# Mutating a minibinder against a PIN-domain protein from Balneolaceae

The target was a predicted nucleic acid-binding protein from Balneolaceae that contains a PIN domain.

Target sequence: MAPKLLLDVNVCLDVLLDRKPFVSHSGKIFELGEEGKVALFISGLSFDTLFYVMRPQMGAKKSTDLLKLMLKHIAVAPVNQSVVSKALNANWKDLEDALQYYAALEQGCDFLISRNHTDFKTRELDKIKVLPPIQFLEESFNQK

Starting minibinder: MLSKEEKFEATGEIDEVLFRIARERGLGDFEVIFASVRLPEFVEERGYDQDPEEMARLRLEEYLANR

Co-folded model of the target and the binder:
């Protein structure tokens, strides 16, 4: 089975805003998803952040059009009552990071991909690894 | 000088052509995204008074040459 990856919203922004130098590795993750080699997820809450950041750069229509294309290859991890409750109780400094983490857990993701991976307070009992795009590519696909 | 909204409208017309010709060429969806996200910079450098069909074609050729 292909590994399940939840993408931190900033990994998506690397691609959707062409953010150098990060776009190279973040873009490769997207390509692996389109090729079916990984199963990609993004939290439902992240779409608010994506649109908020994209709209002033490229306008509402283009933002929506690009997000529709992305959704053809990236599934949504729900942010339901259980996810929100766990995230609030986790006492993280960044609630959005906690929401992404617990959405990833509830979806059964094997990885959470984030350039700020050290900000995620993972627990030993959780069966998810949090790593940046470059490290995931090196460890799972032997790439730099 | 064009307003931000006028620039979005102008590049939007070019984007519609770009999406169409990229699909005709068989590009994947993320390749279409990669080509499109840099279109505003491409148009800014070359001017907003260009034929949308030609601008889209030129951008797609640039993307294919540099991918």
């Amino acid at each position: 089975m292909a590994p399940k990856l939840l993408l931190d919203v900033n990994v998506c922004l690397d691609v959707l805003l062409d953010r150098k130098p990060f776009v190279s590795h973040s873009g490769k993750i997207f390509e692996l998803g389109e090729e079916g080699k990984v199963a990609l997820f993004i939290s439902g809450l992240s779409f608010d952040t994506l649109f908020y950041v994209m709209r002033p750069q490229m306008g509402a229509k283009k933002s929506t059009d690009l997000l529709k294309l992305m959704l053809k290859h990236i599934a949504v991890a729900p942010v339901n009552q259980s996810v929100v409750s766990k995230a609030l109780n986790a006492n993280w400094k960044d609630l959005e990071d906690a929401l992404q983490y617990y959405a990833a857990l509830e979806q059964g993701c094997d990885f959470l991909i984030s350039r700020n991976h050290t900000d995620f307070k993972t627990r030993e009992l959780d069966k998810i690894k949090v790593l940046p795009p470059i490290q995931f590519l090196e460890e799972s696909f032997n790439q730099k | 000088m064009l307003s931000k909204e006028e620039k979005f409208e102008a590049t939007g017309e070019i984007d519609e052509v770009l999406f169409r010709i990229a699909r005709e060429r068989g590009l994947g969806d993320f390749e279409v995204i990669f080509a499109s996200v840099r279109l505003p910079e491409f148009v800014e450098e070359r001017g907003y008074d260009q034929d949308p069909e030609e601008m889209a074609r030129l951008r797609l050729e640039e993307y294919l040459a540099n991918r």

All structures here were predicted, and every statement about binding was computed from them rather than measured.

## 1. F30->M

The mutation F30->M, in the binder's second helix, was predicted to strengthen binding. The phenylalanine had rested against target F30, E34, M70, H73 and I74. Methionine gave up M70 and I74, kept the others and added a backbone hydrogen bond to E34. Its flexible side chain may have let the helix settle more comfortably than the rigid ring had. This variant became the parent sequence.

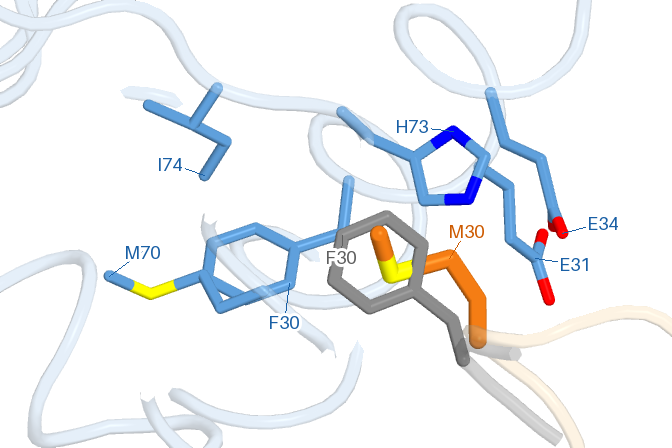
F30->M near target F30, E34, M70 and H73, with the old side chain in gray, the new one in orange and target residues in blue. These views use one predicted model apiece and draw its polar contacts as dashes; some don't hold up in repeat predictions, and the text doesn't count them.

## 2. D15->S

A large predicted loss followed D15->S in the binder's first helix. The aspartate had lain against target K62 and formed a salt bridge with it, whereas the short, neutral serine only grazed the lysine. Elsewhere, binder F19 met target D65, and binder R23 came near the similarly charged target K72. Losing the charge pair was the likeliest cause, and the parent sequence was kept.

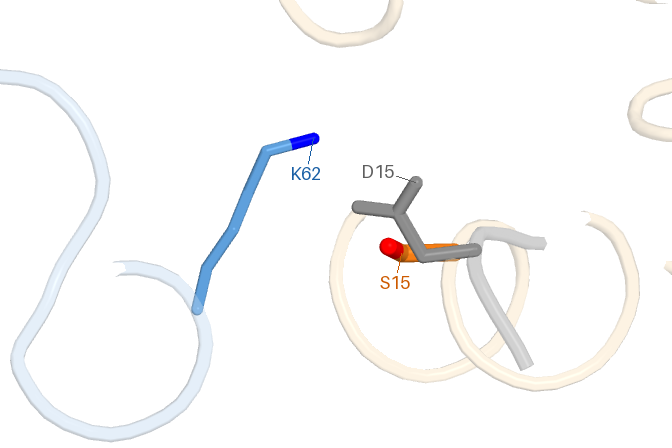
D15->S beside target K62.

## 3. S36->W and V37->M

Together, S36->W and V37->M in the second helix were predicted to weaken binding severely. Binder S36 had hydrogen-bonded to target K62 through both backbone and side chain, and V37 had sat against target L16. The variant could not be placed reliably on the target, so there were no new contacts to interpret. Crowding by the larger side chains was plausible, but neither mutation could be blamed individually. Both were discarded.

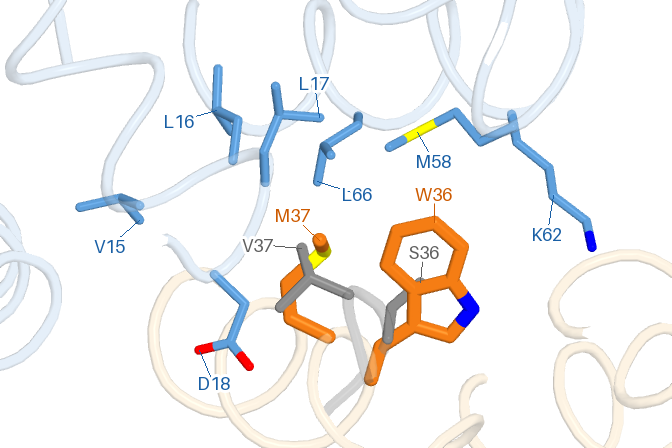
S36->W and V37->M with target L16, L17, D18, M58 and K62.

## 4. E16->K

Reversing a first-helix charge with E16->K left predicted binding essentially unchanged. The glutamate had formed a salt bridge with target K61, and the lysine found no stable partner. Unlike the neighboring pair between binder D15 and target K62, this bridge appeared dispensable. The parent sequence retained E16.

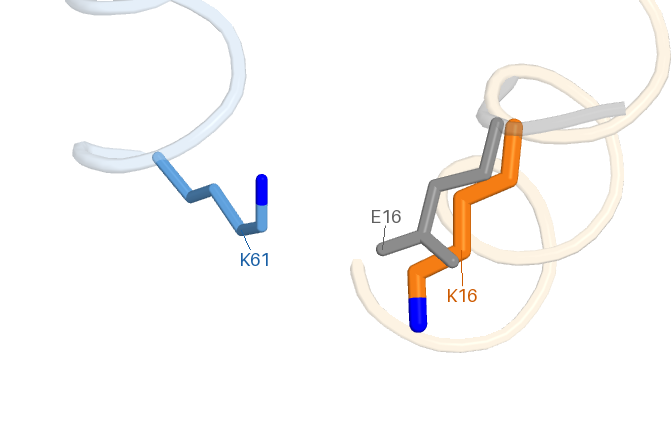
E16->K and target K61.

## 5. V37->Y

On its own, V37->Y was predicted to diminish binding sharply. Valine had offered a compact hydrophobic surface to target L16, and with tyrosine the model found no dependable binding arrangement. The site probably could not accommodate a large ring with a polar tip, although no contacts were available to confirm this. Valine stayed.

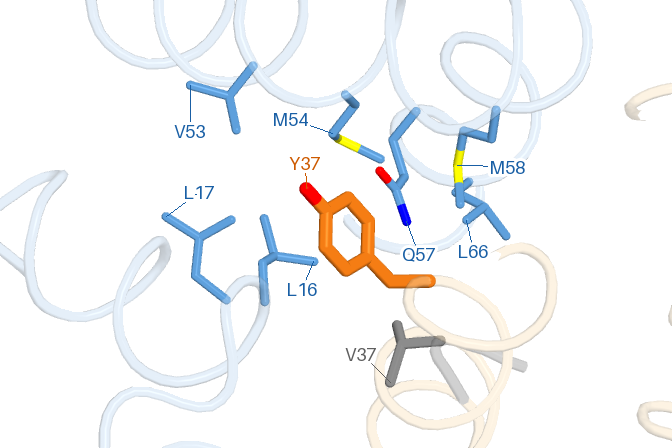
V37->Y among target L16, L17, V53, M54, M58 and L66.

## 6. F8->Q and F19->L

The first-helix pair F8->Q and F19->L produced a predicted loss. Binder F8 had covered target Q57, M58 and G59, where a helix runs into a loop, and glutamine replaced that packing with a hydrogen bond to the Q57 backbone. Binder F19 had touched target L69, but leucine made no lasting contact. A salt bridge also appeared between binder E41 and target K20. The new polar interactions apparently did not repay the lost aromatic packing, though the share of each ring was unknown. Neither mutation was kept.

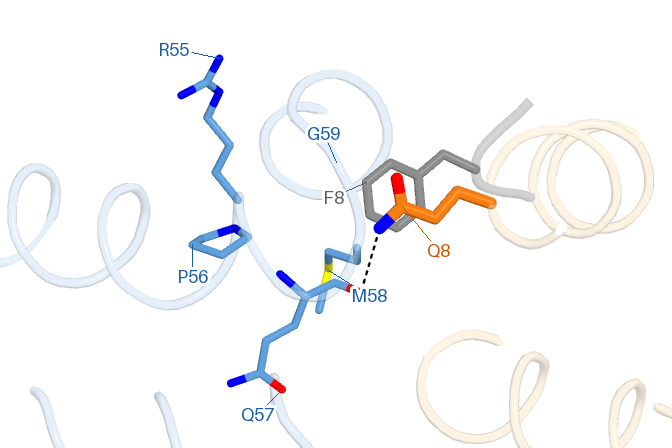
F8->Q against the target segment from R55 to G59.

## 7. R38->D

R38->D, in the second helix, was predicted to weaken binding. Arginine had packed against target D18 and formed a salt bridge with it, despite the nearby positive charge of K20 in the same loop. Aspartate instead put a negative charge beside D18. That repulsion may have contributed to the loss, which a new contact between binder V37 and D18 did not offset. The parent sequence stood.

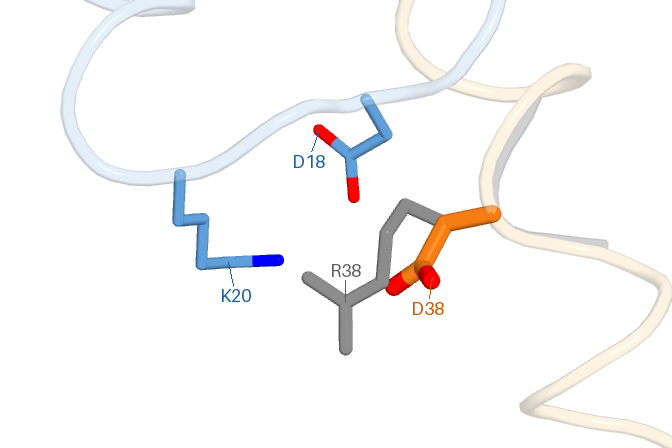
R38->D facing target D18 and K20.

## 8. I33->L and F34->R

Combining I33->L and F34->R in the second helix gave a predicted gain. Isoleucine had contacted target L69 and M70, while leucine spanned L16 and L69. Phenylalanine had packed against target V15, G27 and E31, and arginine only brushed those residues along with D18 and V23. Binder V37 extended its packing to target L17 and D18, while binder V32 loosened from L69 and binder R23 approached target K72.

The helix may have seated better against target L16 and L17, and arginine may have suited the acidic surroundings, although it formed no salt bridge. The credit could not be divided, and both mutations entered the parent sequence.

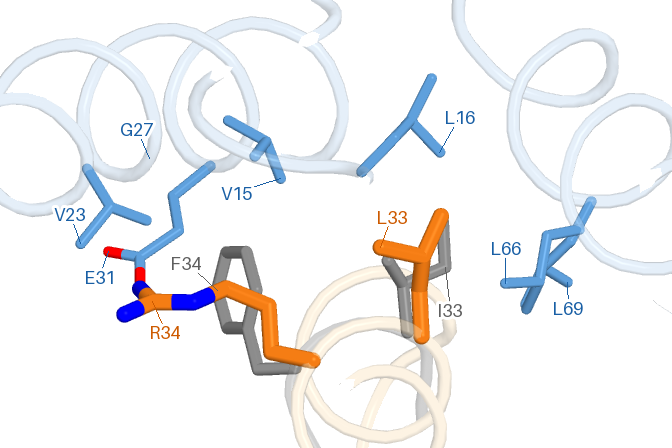
I33->L and F34->R with target V15, L16, V23, G27, E31 and L69.

## 9. R34->L and R38->K

Binding was predicted to diminish with R34->L and R38->K. Leucine skimmed much the same surface as R34 had, but no longer reached target D18. Lysine at binder position 38 still lay against D18 and near K20, yet lacked the salt bridge. Binder E41 moved close to the like-charged D18, and packing was lost between binder L33 and target L69, V37 and L17, and P40 and K62. This suggested a general loosening of the helix that could not be assigned to either mutation. Both arginines were retained.

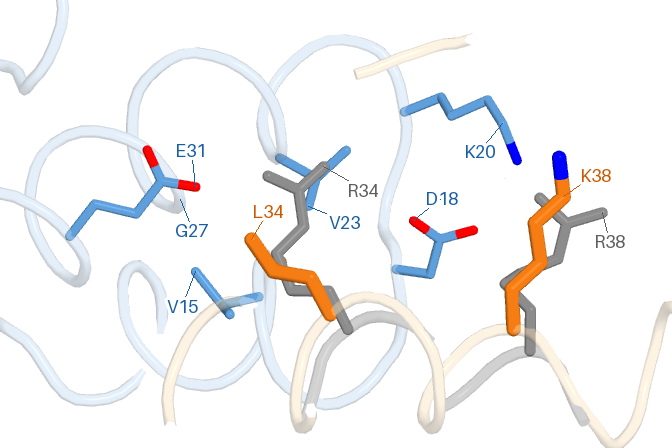
R34->L and R38->K near target V15, D18, K20, V23 and E31.

## 10. E31->Q

Predicted binding was about the same after E31->Q in the binder's second helix. Neither side chain made a steady contact with the target, which probably explained the indifference to charge. Binder R23 moved away from target K72 and binder P40 left K62, with no evident net effect. The mutation was not carried forward.

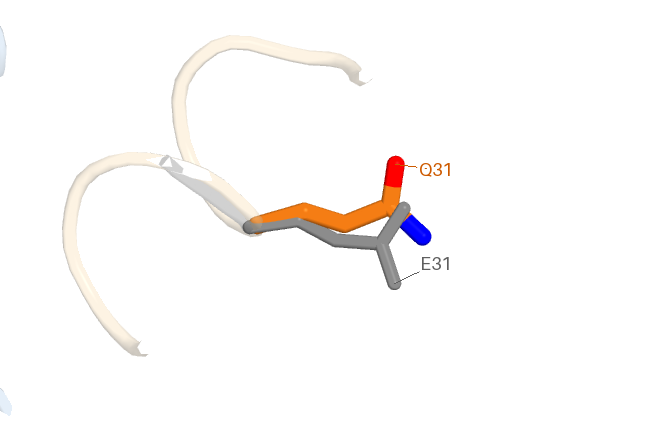
E31->Q, with no target residue close enough to be drawn.

## 11. V32->L

The neighboring mutation V32->L brought neither a predicted gain nor a loss. Valine and leucine both just touched target L69, so the extra carbon added no useful packing, and binder L33 lost its own contact with L69. Position 32 seemed peripheral, and the parent sequence kept valine.

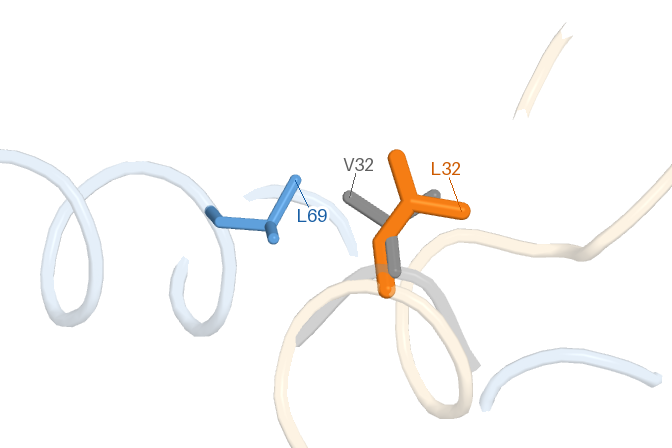
V32->L next to target L69.

## 12. R38->I

R38->I made no appreciable difference to predicted binding. Isoleucine still packed against target D18, but both the salt bridge and the unfavorable approach to K20 disappeared. Binder V37 lost target L17 and D18, and binder P40 shifted from target K62 to M58. The attraction and repulsion of arginine may have roughly cancelled. Its salt bridge thus appeared optional, which pointed toward the added negative charge as the problem with R38->D. The parent sequence was unchanged.

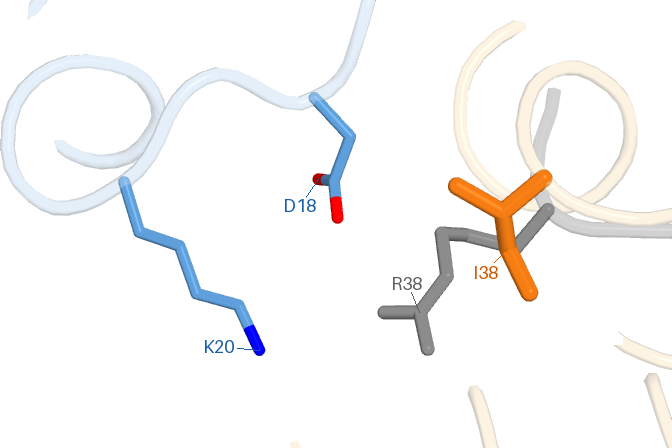
R38->I beside target D18 and K20.

## 13. F8->L and R38->F

Pairing F8->L with R38->F led to a large predicted loss. Leucine kept target M58 but lost Q57 and G59, while phenylalanine at position 38 lay against target D18 without a salt bridge. Binder K4 lost its hydrogen bond to the target P56 backbone, D15 stopped packing on target K62, and V37 left target D18. Binder E31 also approached target E31, a like charge. The first helix seemed to have lost much of its hold, but the bulky ring at position 38 may also have contributed. The variant was dropped.

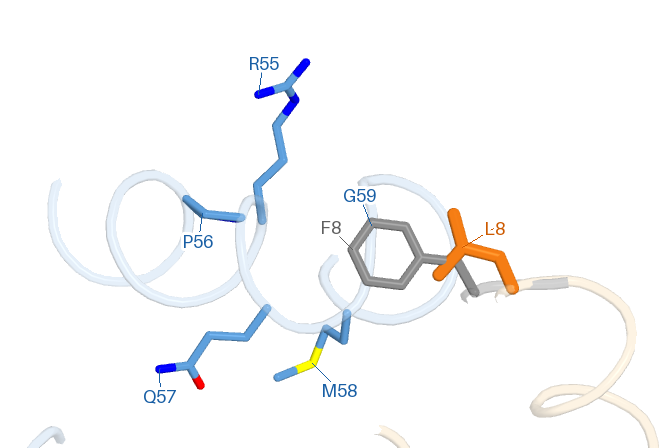
F8->L by target P56, Q57, M58 and G59.

## 14. V37->K

V37->K was predicted to weaken binding drastically. In the parent sequence, valine nestled against target L16, L17 and D18, whereas the lysine variant yielded no trustworthy complex. Burying a charge against leucines would be costly, but the similar results with tyrosine and with the methionine-containing pair suggested limited space as a common cause. V37 again remained.

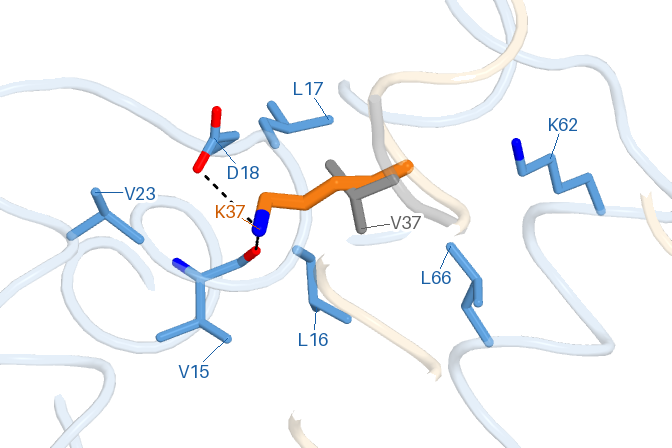
V37->K with target V15, L16, L17, D18 and L66.

## 15. F8->L and F19->M

A predicted loss accompanied F8->L and F19->M. Leucine made only glancing contact with target M58, where F8 had covered Q57 through G59. F19 had lightly touched target L66 and L69, and methionine grazed only L66. Packing also disappeared between binder D15 and target K62, L33 and L69, and P40 and K62. Every variant lacking F8 had fared worse, suggesting that its broad ring mattered, although each carried a second mutation. This pair was also set aside.

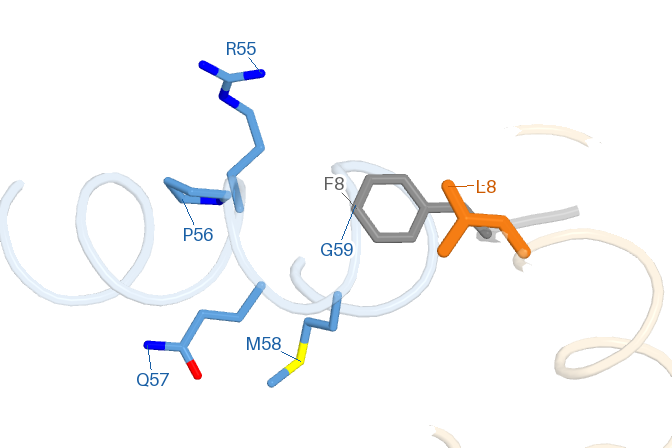
F8->L alongside target Q57, M58 and G59.

## 16. D29->A and V32->A

Trimming the second helix with D29->A and V32->A was predicted to diminish binding. Binder D29 had packed against target L69, K72 and H73, with a salt bridge to K72 and a hydrogen bond to H73. Alanine escaped the like charge of target E34 but preserved only the backbone hydrogen bond to it, and A32 lost valine's light touch on L69. New packing of binder M30 on target L69 and L33 on L66 did not compensate. D29 had far more to lose and was the likelier cause, though it was not tested alone. The parent sequence was kept.

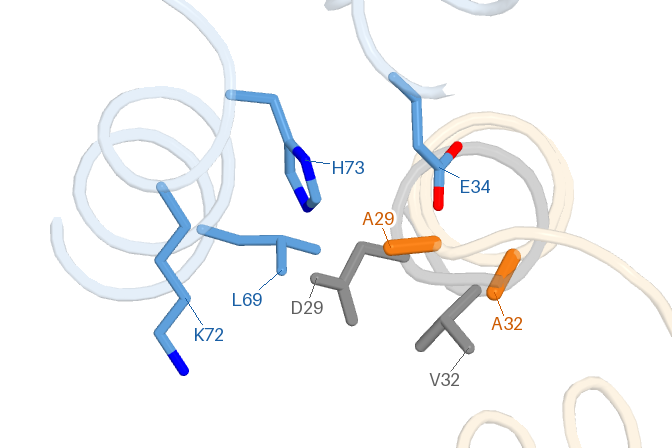
D29->A and V32->A near target E34, L69, K72 and H73.

## The final design

The best design was variant 8, carrying F30->M, I33->L and F34->R. It showed a large predicted gain in binding over the start, with a confidently modelled interface.

Final sequence: MLSKEEKFEATGEIDEVLFRIARERGLGDMEVLRASVRLPEFVEERGYDQDPEEMARLRLEEYLANR

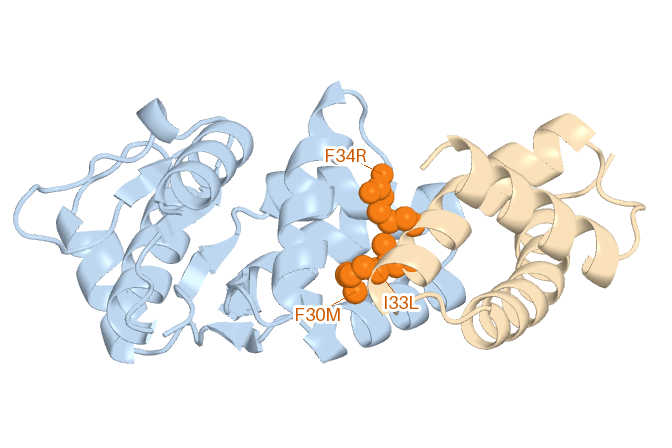
The final complex, with the target in pale blue, the binder in pale orange and side chains that differ from the start as orange spheres.

## What this target wanted from a binder

Along the binder's second helix, the predictions favored moderately sized hydrophobic residues: methionine at 30 against target F30 and H73, leucine at 33 against L16 and L69, and compact valine at 37 against L16 and L17. Arginine at 34 was favored in combination with L33, despite its light contacts.

They also favored keeping aspartate at binder position 15 for target K62 and at 29 for K72 and H73, with serine at 36 hydrogen-bonding to K62. On the first helix, phenylalanine at 8 was preferred over leucine or glutamine for covering target Q57 through G59, although that evidence came from paired mutations.

Binder positions 16, 31 and 32 tolerated the single changes tried, and 38 accepted isoleucine as readily as arginine. The predictions argued against a long or bulky residue at 37, an acid at 38 facing target D18, and loss of the carboxylate at 15.